The target is a phage distal tail protein from an uncultured Romboutsia sp., or possibly one domain of it. Its site combines a short helix, neighbouring strands and exposed loops, mixing acidic and hydrophobic side chains.

Target sequence: MLVNNKNIDIFKCRCIKFTPNSSTYKNNSIVYTCNNINPFKGMNVEELRTVETIFIFYGSKENIQKNISRFIEEIKYSIVNIGSFYYEINIKTTSEPTVLTNNSCKLNLTFDLFNMYESEKSITINTSKTITINSPKPCYANLEILANTNVTEAVISINDTDITVNNIKGNETISIGSGKVLAGGKSKIEDVDIWEFPILRPGSNTIKVNREDVNVTVKYNERW

Starting minibinder: QEFSRSEKIKILKAYIRRLDNGENLKKTLKLLEQHSKKFAIDLGDEELYKRFDKLEKEGNAKSDEAIMKKFKKYKKITTKVIKEVEENQ

A model of the two together, with the target as the first chain:
């Protein structure tokens, strides 16, 4: 188990429970704001899930207290990796530590789950390719655009959404994703016609580039 | 993923500049309309959103003259709001 790419062994603890729940809308969902018959059907808003966790800490009483404090500070706003999955979590509740033995303590934590995703996949496209998303949720497509020579204009289509990229400098990668449009570390937004960052949907996604001299690398994380 | 507030301001300024230069008028006006509403949402300014929404619903500008007339209304509102936001940072 990694927390922010750090093995939790450094805190002298083990995770004995890490359970993503299917958290549903609670009492707040009873107070509808639009349609009393089926208010959320019309919204299609995914409710925030929770993660229930249990950690066992080992050592002296003093070391356990120090390591619990250090662990909570590390994990409270973190990315957790277990096997093939990554969990973007924020602390929701903490319990009082429970003494198990003279040299061990149990800690229960509950987190809000903002995102559950797999390792990044990368596909390079020349003119056209279909990307299949096997997971049930949409994910962002991070784009890297590269040409060997200067290109005045390229149009990248993801399904029915076009992004126009102007003034591509040869051997300078243009990146579109993570809230930014960059070329060589500088903003490229003035040369790009973009409404929203592109999304890959569950199932088949067709990606096209209208030029053979422009390669587009699509990077994405399937979401669960 | 959303553009940050500073990136949204850069986008608005870029599209205003293109329209001032007469570049791709119809496409760029549509982008300006969409990003202006997104900017109002980011600011949490419901009155500003309603102003942009009403302006958008005044109908599609088909001629270059109609496009530029509608653009001038967007430019006036958007430039004032950007200036106020930048001065309060």
């Amino acid at each position: 188990m990694l927390v922010n790419n750090k093995n939790i062994d450094i805190f002298k603890c083990r995770c004995i429970k890490f359970t993503p729940n299917s958290s549903t809308y609670k009492n707040n969902s009873i107070v509808y704001t639009c349609n009393n018959i089926n208010p959320f059907k019309g919204m299609n808003v995914e409710e925030l899930r929770t993660v229930e966790t249990i950690f066992i800490f080992y050592g002296s009483k003093e070391n356990i207290q120090k390591n619990i404090s250090r662990f909570i500070e590390e994990i409270k706003y973190s990315i957790v990796n277990i096997g093939s999955f990554y969990y973007e979590i924020n602390i929701k509740t903490t319990s009082e530590p429970t003494v198990l033995t003279n040299n061990s303590c149990k800690l229960n934590l509950t987190f809000d789950l903002f995102n559950m995703y797999e390792s990044e996949k990368s596909i390079t496209i020349n003119t056209s390719k279909t990307i299949t998303i096997n997971s049930p949720k949409p994910c962002y497509a991070n784009l890297e655009i590269l040409a060997n020579t200067n290109v005045t204009e390229a149009v990248i289509s993801i399904n029915d959404t076009d992004i126009t990229v102007n003034n591509i400098k040869g051997n300078e990668t243009i990146s579109i994703g993570s809230g930014k449009v960059l070329a060589g570390g500088k903003s490229k937004i003035e040369d790009v016609d973009i409404w929203e960052f592109p999304i890959l949907r569950p199932g088949s996604n067709t990606i096209k580039v209208n030029r053979e001299d422009v390669n587009v690398t699509v990077k994405y994380n399937e979401r669960w | 993923q959303e553009f940050s507030r500073s990136e949204k301001i850069k986008i608005l300024k870029a599209y205003i500049r293109r329209l001032d230069n007469g570049e791709n008028l119809k496409k760029t006006l549509k982008l300006l309309e969409q990003h202006s509403k997104k900017f109002a949402i980011d600011l949490g300014d419901e009155e500003l959103y309603k102003r942009f929404d009403k302006l958008e619903k005044e109908g599609n500008a088909k001629s270059d003259e109609a496009i530029m007339k509608k653009f001038k209304k967007y430019k006036k509102i958007t430039t004032k709001v950007i200036k106020e936001v930048e001065e309060n940072q």

The binder has 89 residues, so every higher number below belongs to the target. Its N-terminal loop and first two helices face the target's I189–F197 stretch and the surface nearby. All structures are computed, and each effect comes from comparing predicted interfaces rather than from measurement. Each mutant is judged against the parent sequence, the best design up to that point.

## Mutant 1

Once Q1→N and I11→E are in the sequence, predicted affinity is far lower, and no reliable complex emerges. The parent's N-terminal Q1 hydrogen-bonds to Y140, N142 and S178, while I11 in helix 1 rests on I189. Asparagine may fall short of those partners, and glutamate puts a charge against a hydrophobic residue.

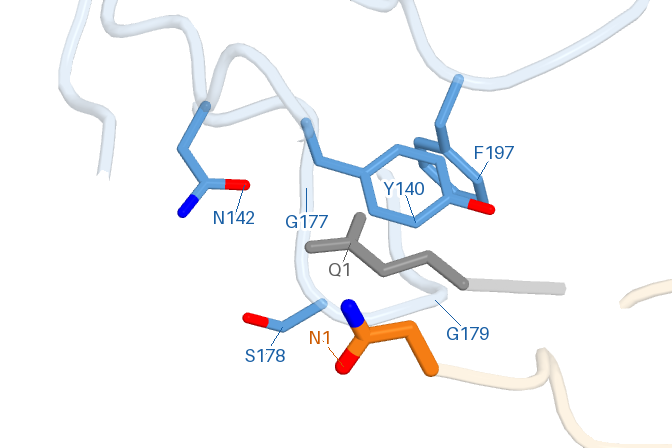
Q1→N overlaid on the parent's pose near Y140, N142 and S178, with the old side chain gray, the new one orange and target residues blue. Only one of the repeated predictions is pictured each time, with dashes for its possible hydrogen bonds; the text follows the consensus of the predictions, so the two can differ.

## Mutant 2

For K10→Y with Y15→N in helix 1, modelled binding is much looser, with no dependable pose. K10 has no steady contact to lose, but Y15 hydrogen-bonds to the backbone of V192, which the shorter asparagine may not reach.

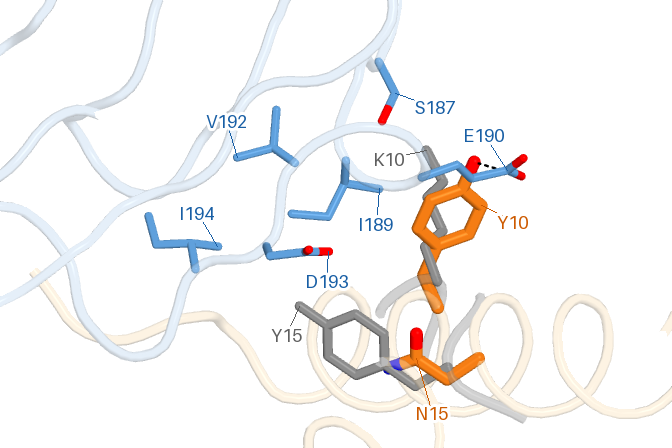
K10→Y and Y15→N beside I189, E190, V192 and D193.

## Mutant 3

With K10→G and R18→Y applied, binding is expected to be greatly reduced, and the binder cannot be placed with confidence. R18 in helix 1 normally forms a salt bridge with D193 and a hydrogen bond to the E190 backbone. Tyrosine lacks the charge for that bridge, and glycine may also destabilise the helix.

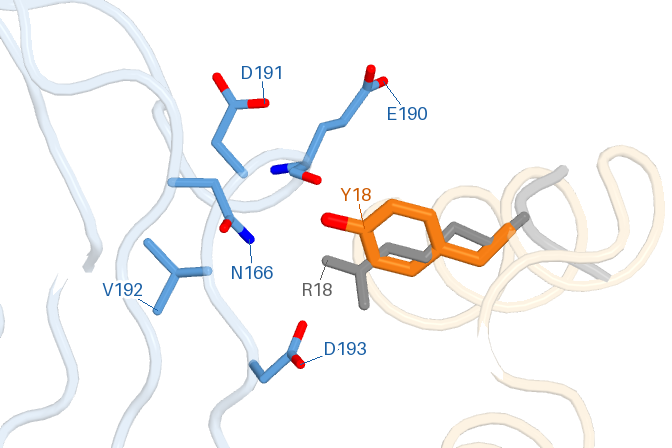
R18→Y overlaid on the parent's pose near E190 and D193.

## Mutant 4

Once E2→Q and I11→E are introduced, computed affinity drops steeply and the pose is uncertain. E2, in the N-terminal loop, only grazes G179 and F197. Suspicion therefore falls on the glutamate facing I189, shared with mutant 1, although it is never tested alone.

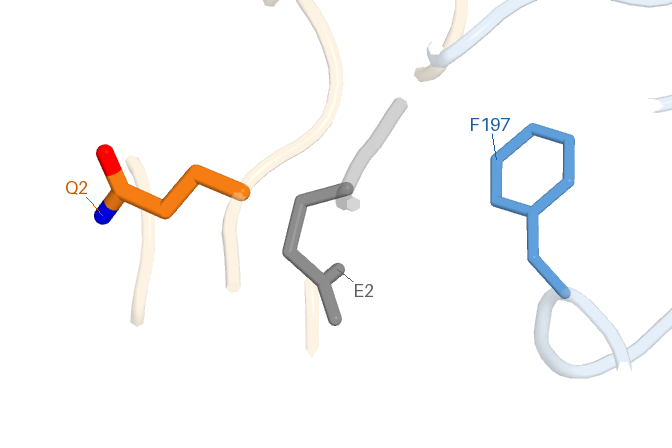
E2→Q overlaid on the parent's pose near F197.

## Mutant 5

As for R18→M, K27→Y and K38→R, the mutant is predicted to bind far more loosely, without a credible pose. In the parent's helix 2, K27 bonds to T164 and D193, and K38 lies against W195. Neutralising both R18 and K27 removes two salt bridges to D193, a plausible cause.

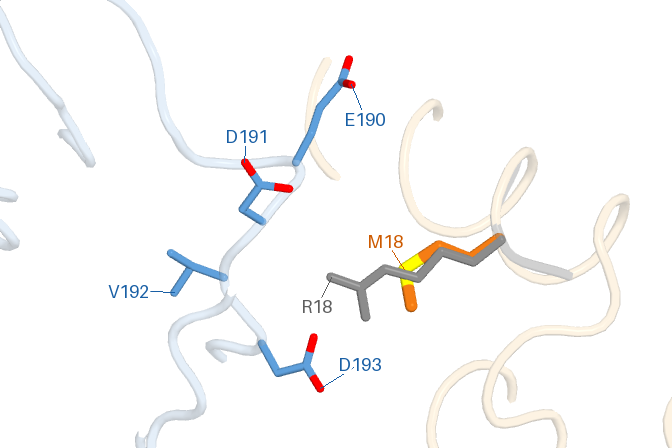
R18→M overlaid on the parent's pose near E190 and D193.

## Mutant 6

With Q1→M, K10→Y and Y15→F applied, predicted binding is sharply reduced and no trustworthy complex forms. Methionine cannot reproduce Q1's side-chain hydrogen bonds, and phenylalanine lacks the hydroxyl that Y15 offers V192. The tyrosine at position 10, shared with mutant 2, could also be responsible.

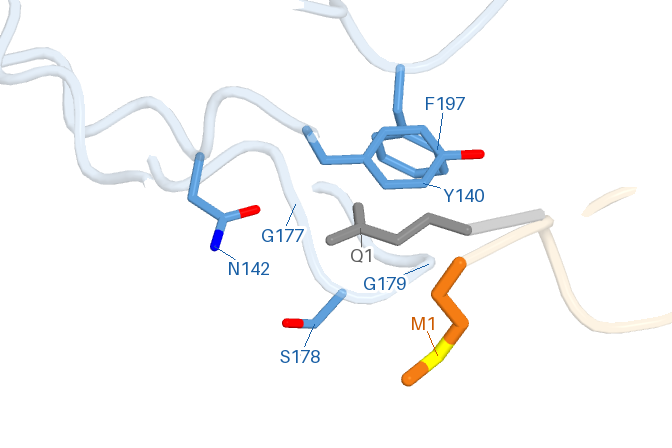
Q1→M overlaid on the parent's pose near Y140, N142 and S178.

## Mutant 7

Once R17→L and R18→Y are in place, expected affinity is much lower, and the docking is unresolved. These adjacent helix 1 arginines pair with E190 and D193 respectively, so the mutant leaves that acidic patch facing two uncharged side chains.

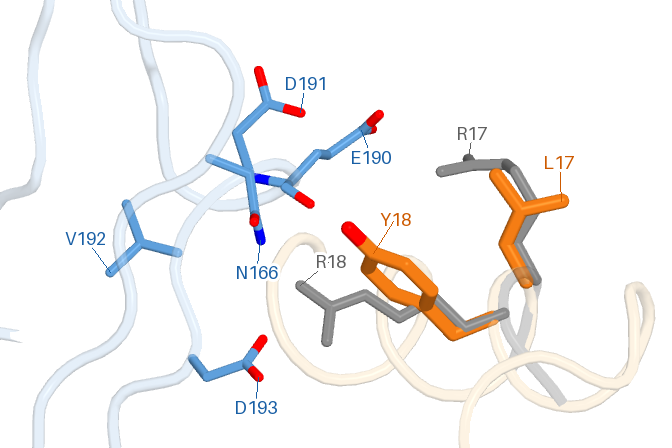
R17→L and R18→Y overlaid on the parent's pose near E190 and D193.

## Mutant 8

For R17→E with K38→R, modelled binding is about the same as the parent's, and the parent is retained. E17 loses the salt bridge to E190, while R38 keeps lysine's contacts with W195 and adds a bridge to E196. The changes may offset each other, or the R17 bridge may simply matter little.

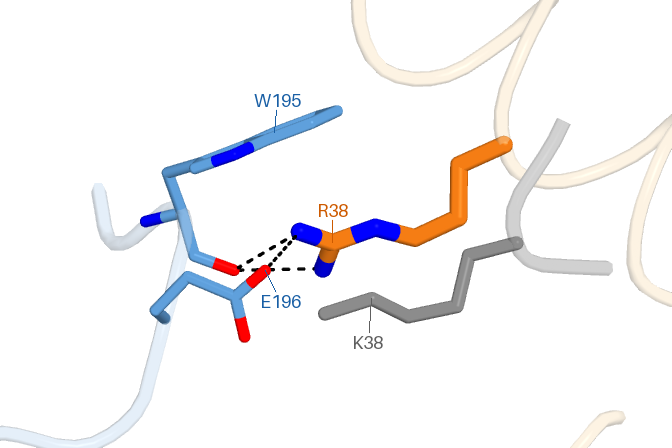
K38→R beside W195 and E196.

## Mutant 9

With I11→T and L31→I applied, predicted binding is greatly enhanced, and this becomes the parent sequence. T11 only brushes I189 and I194, and I31 in helix 2 sits against D193 as leucine did. Binder F3 gains contact with K180, V181 and W195, though Y15 loses its bond to V192. A smaller residue at position 11 may let the N-terminal loop settle closer, but neither substitution can be credited alone.

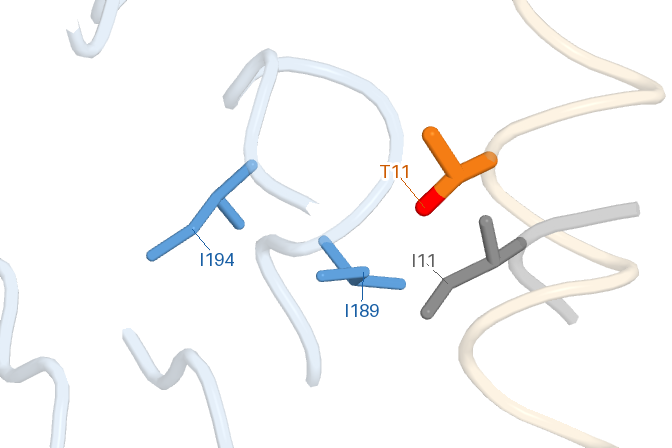
I11→T beside I189 and I194.

## Mutant 10

Once F3→L and H35→F are added, computed affinity is higher, and both carry forward. L3 touches fewer residues than phenylalanine but keeps the hydrophobic group I189, I194, W195 and F197. In helix 2, F35 extends histidine's packing on W195 to D193 and I194, and binder D42 gains a hydrogen bond to W195. The nonpolar ring probably covers this surface more fully.

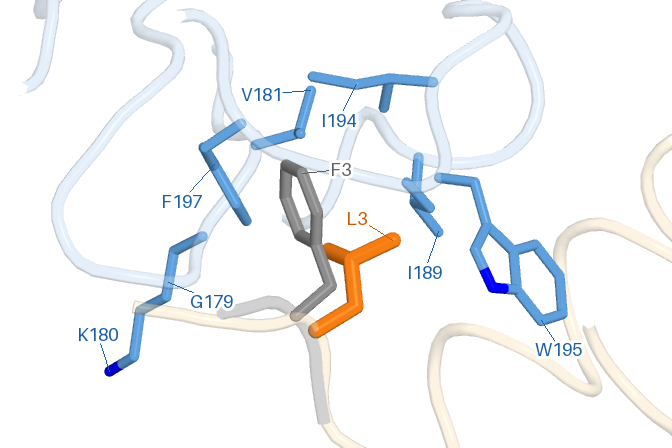
F3→L beside I189, I194, W195 and F197.

## Mutant 11

As for Q1→F and F35→L, the mutant is expected to bind more loosely and is set aside. F1 spreads beyond glutamine's contact with S178 onto Y140, G179 and F197, but L35 holds only W195. The binder shifts, and its L3 leaves I189. Broader packing at the terminus seems not to make up for these losses.

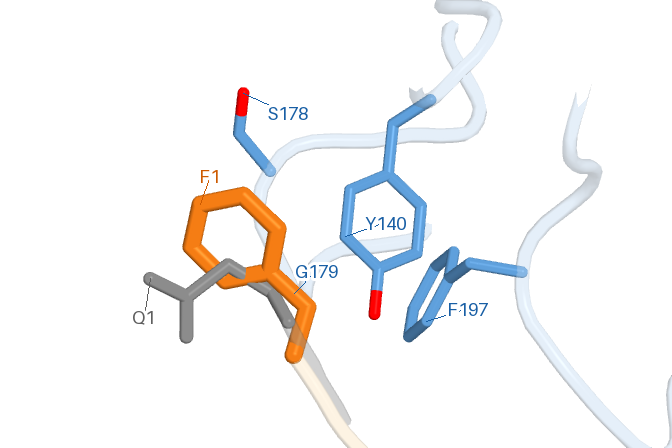
Q1→F beside Y140, S178, G179 and F197.

## Mutant 12

With K10→Y, R17→K and F39→I applied, modelled binding is much reduced, with no convincing pose. In the current parent, K10 lies along I189, R17 pairs with E190, and F39 in helix 2 leans on W195. Lysine preserves the charge at position 17, so a bulky Y10 or the missing ring at 39 seems the likelier cause.

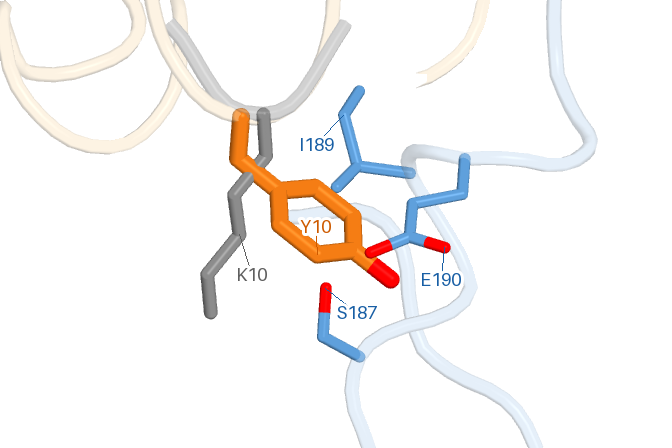
K10→Y overlaid on the parent's pose near I189 and E190.

## Mutant 13

Once E2→H, E7→Q and Y15→Q are in the sequence, predicted affinity is higher, giving a new parent. H2 remains peripheral. Q7 in helix 1 turns glutamate's glancing contacts into packing on I189 and a hydrogen bond to the G179 backbone, plausibly because an amide can donate where a carboxylate cannot. Q15 keeps the hydrogen bond that tyrosine makes to D193 by this stage. Elsewhere in the binder, T11 gains a bond to the V192 backbone and N24 one to E153.

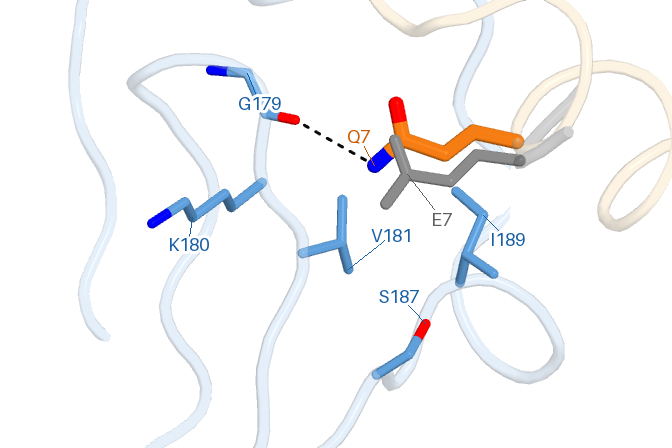
E7→Q beside G179, K180, V181 and I189.

## Mutant 14

For K8→M, R18→H and F39→W, computed binding is far looser, and no pose is well supported. The parent's K8, in helix 1, and F39 both touch W195, so two of its neighbours change together. Histidine, shorter than arginine and mostly neutral, is also unlikely to sustain the bridge to D193.

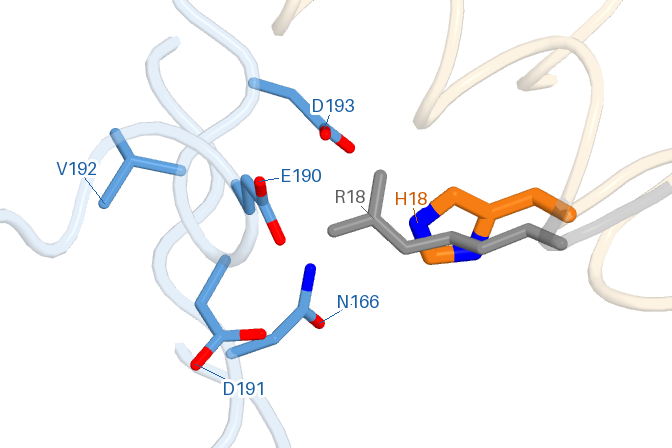
R18→H beside E190, D191 and D193.

## Mutant 15

With T11→F and R18→H applied, expected binding is strongly reduced and the binder's placement is unreliable. T11 fits against I189 and W195 while bonding to V192. Phenylalanine has no hydroxyl and may crowd that space, while H18 again gives up arginine's reach and charge.

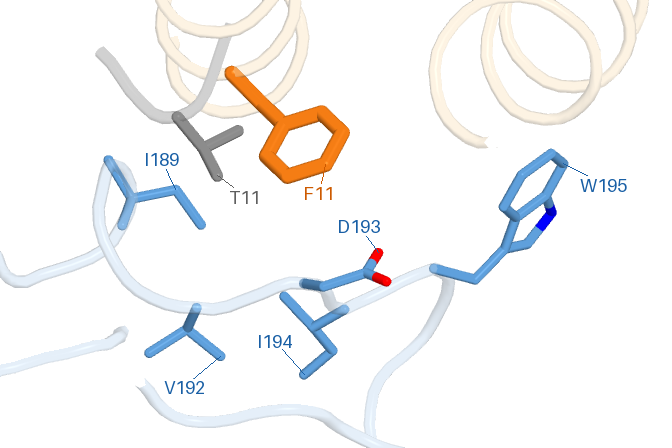
T11→F beside I189, V192 and W195.

## Mutant 16

Once L3→F, T11→L and F35→H are introduced, modelled affinity is lower, so the parent stands. F3 adds contact with V181, but L11 packs against V192 without threonine's hydrogen bond. H35 bonds to the D193 backbone yet leaves I194, and binder Q15 and R18 both lose their bonds to D193. The lost polar contacts appear to outweigh the gains.

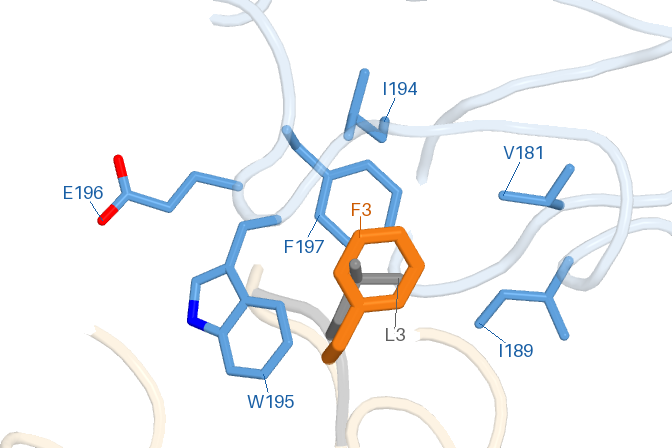
L3→F beside V181, I189, I194, W195 and F197.

## Mutant 17

As for Q1→I, A14→N and I31→F, predicted binding is much looser. I1 keeps S178 but loses Y140, N14 in helix 1 adds a backbone hydrogen bond to alanine's packing on E190, and F31 still meets D193. However, binder L3 and T11 both leave I189, and T11 loses its bond to V192. The larger residues at 14 and 31 may hold the helices away from the target.

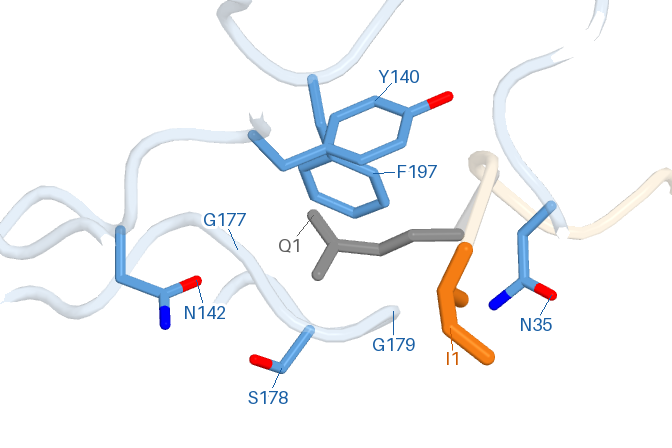
Q1→I beside Y140, S178 and F197.

## Mutant 18

With Q7→N and F35→I applied, computed binding is greatly reduced. N7 still touches I189 but, one carbon shorter, misses the G179 backbone. I35 retains only W195, as leucine did. Binder T11 also loses its hold on I189, V192 and W195, suggesting that it depends on how the surrounding residues seat the binder.

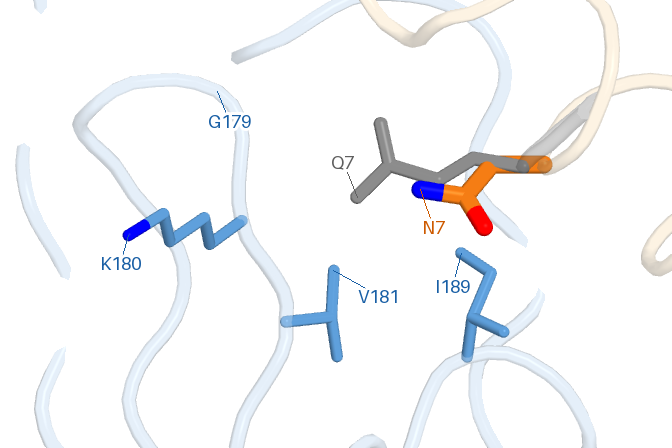
Q7→N beside G179, V181 and I189.

## What the target wants

The best design is mutant 13, which has a confidently modelled interface and is predicted to bind far better than the start. It carries E2→H, F3→L, E7→Q, I11→T, Y15→Q, L31→I and H35→F.

Final sequence: QHLSRSQKIKTLKAQIRRLDNGENLKKTLKILEQFSKKFAIDLGDEELYKRFDKLEKEGNAKSDEAIMKKFKKYKKITTKVIKEVEENQ

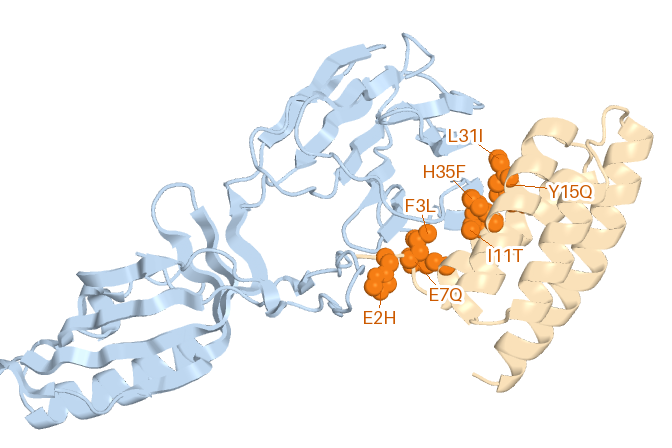
The final complex, with the target pale blue, the binder pale orange and side chains that differ from the start as orange spheres.

Every mutant combines substitutions, so individual preferences are inferences. The predictions favor hydrophobic cover for the target's I189, I194, W195 and F197, supplied by binder L3 and F35, with K8, K38 and F39 around W195. Position 11 seems to suit a small side chain that can hydrogen-bond to the V192 backbone, as threonine does. Glutamine provides the reach to bond with G179 from position 7 and with D193 from position 15.

For the acidic residues, the predictions favor keeping R18 against D193 and K27 near E153 and T164, while R17 appears more negotiable. They argue against replacing R18, which always accompanies a lost pose, and against tyrosine or glycine at 10, glutamate or bulk at 11, and aliphatic residues at 35. Enlarging positions 14 and 31 together also looks risky, and no mutant that replaces Q1 improves on its parent.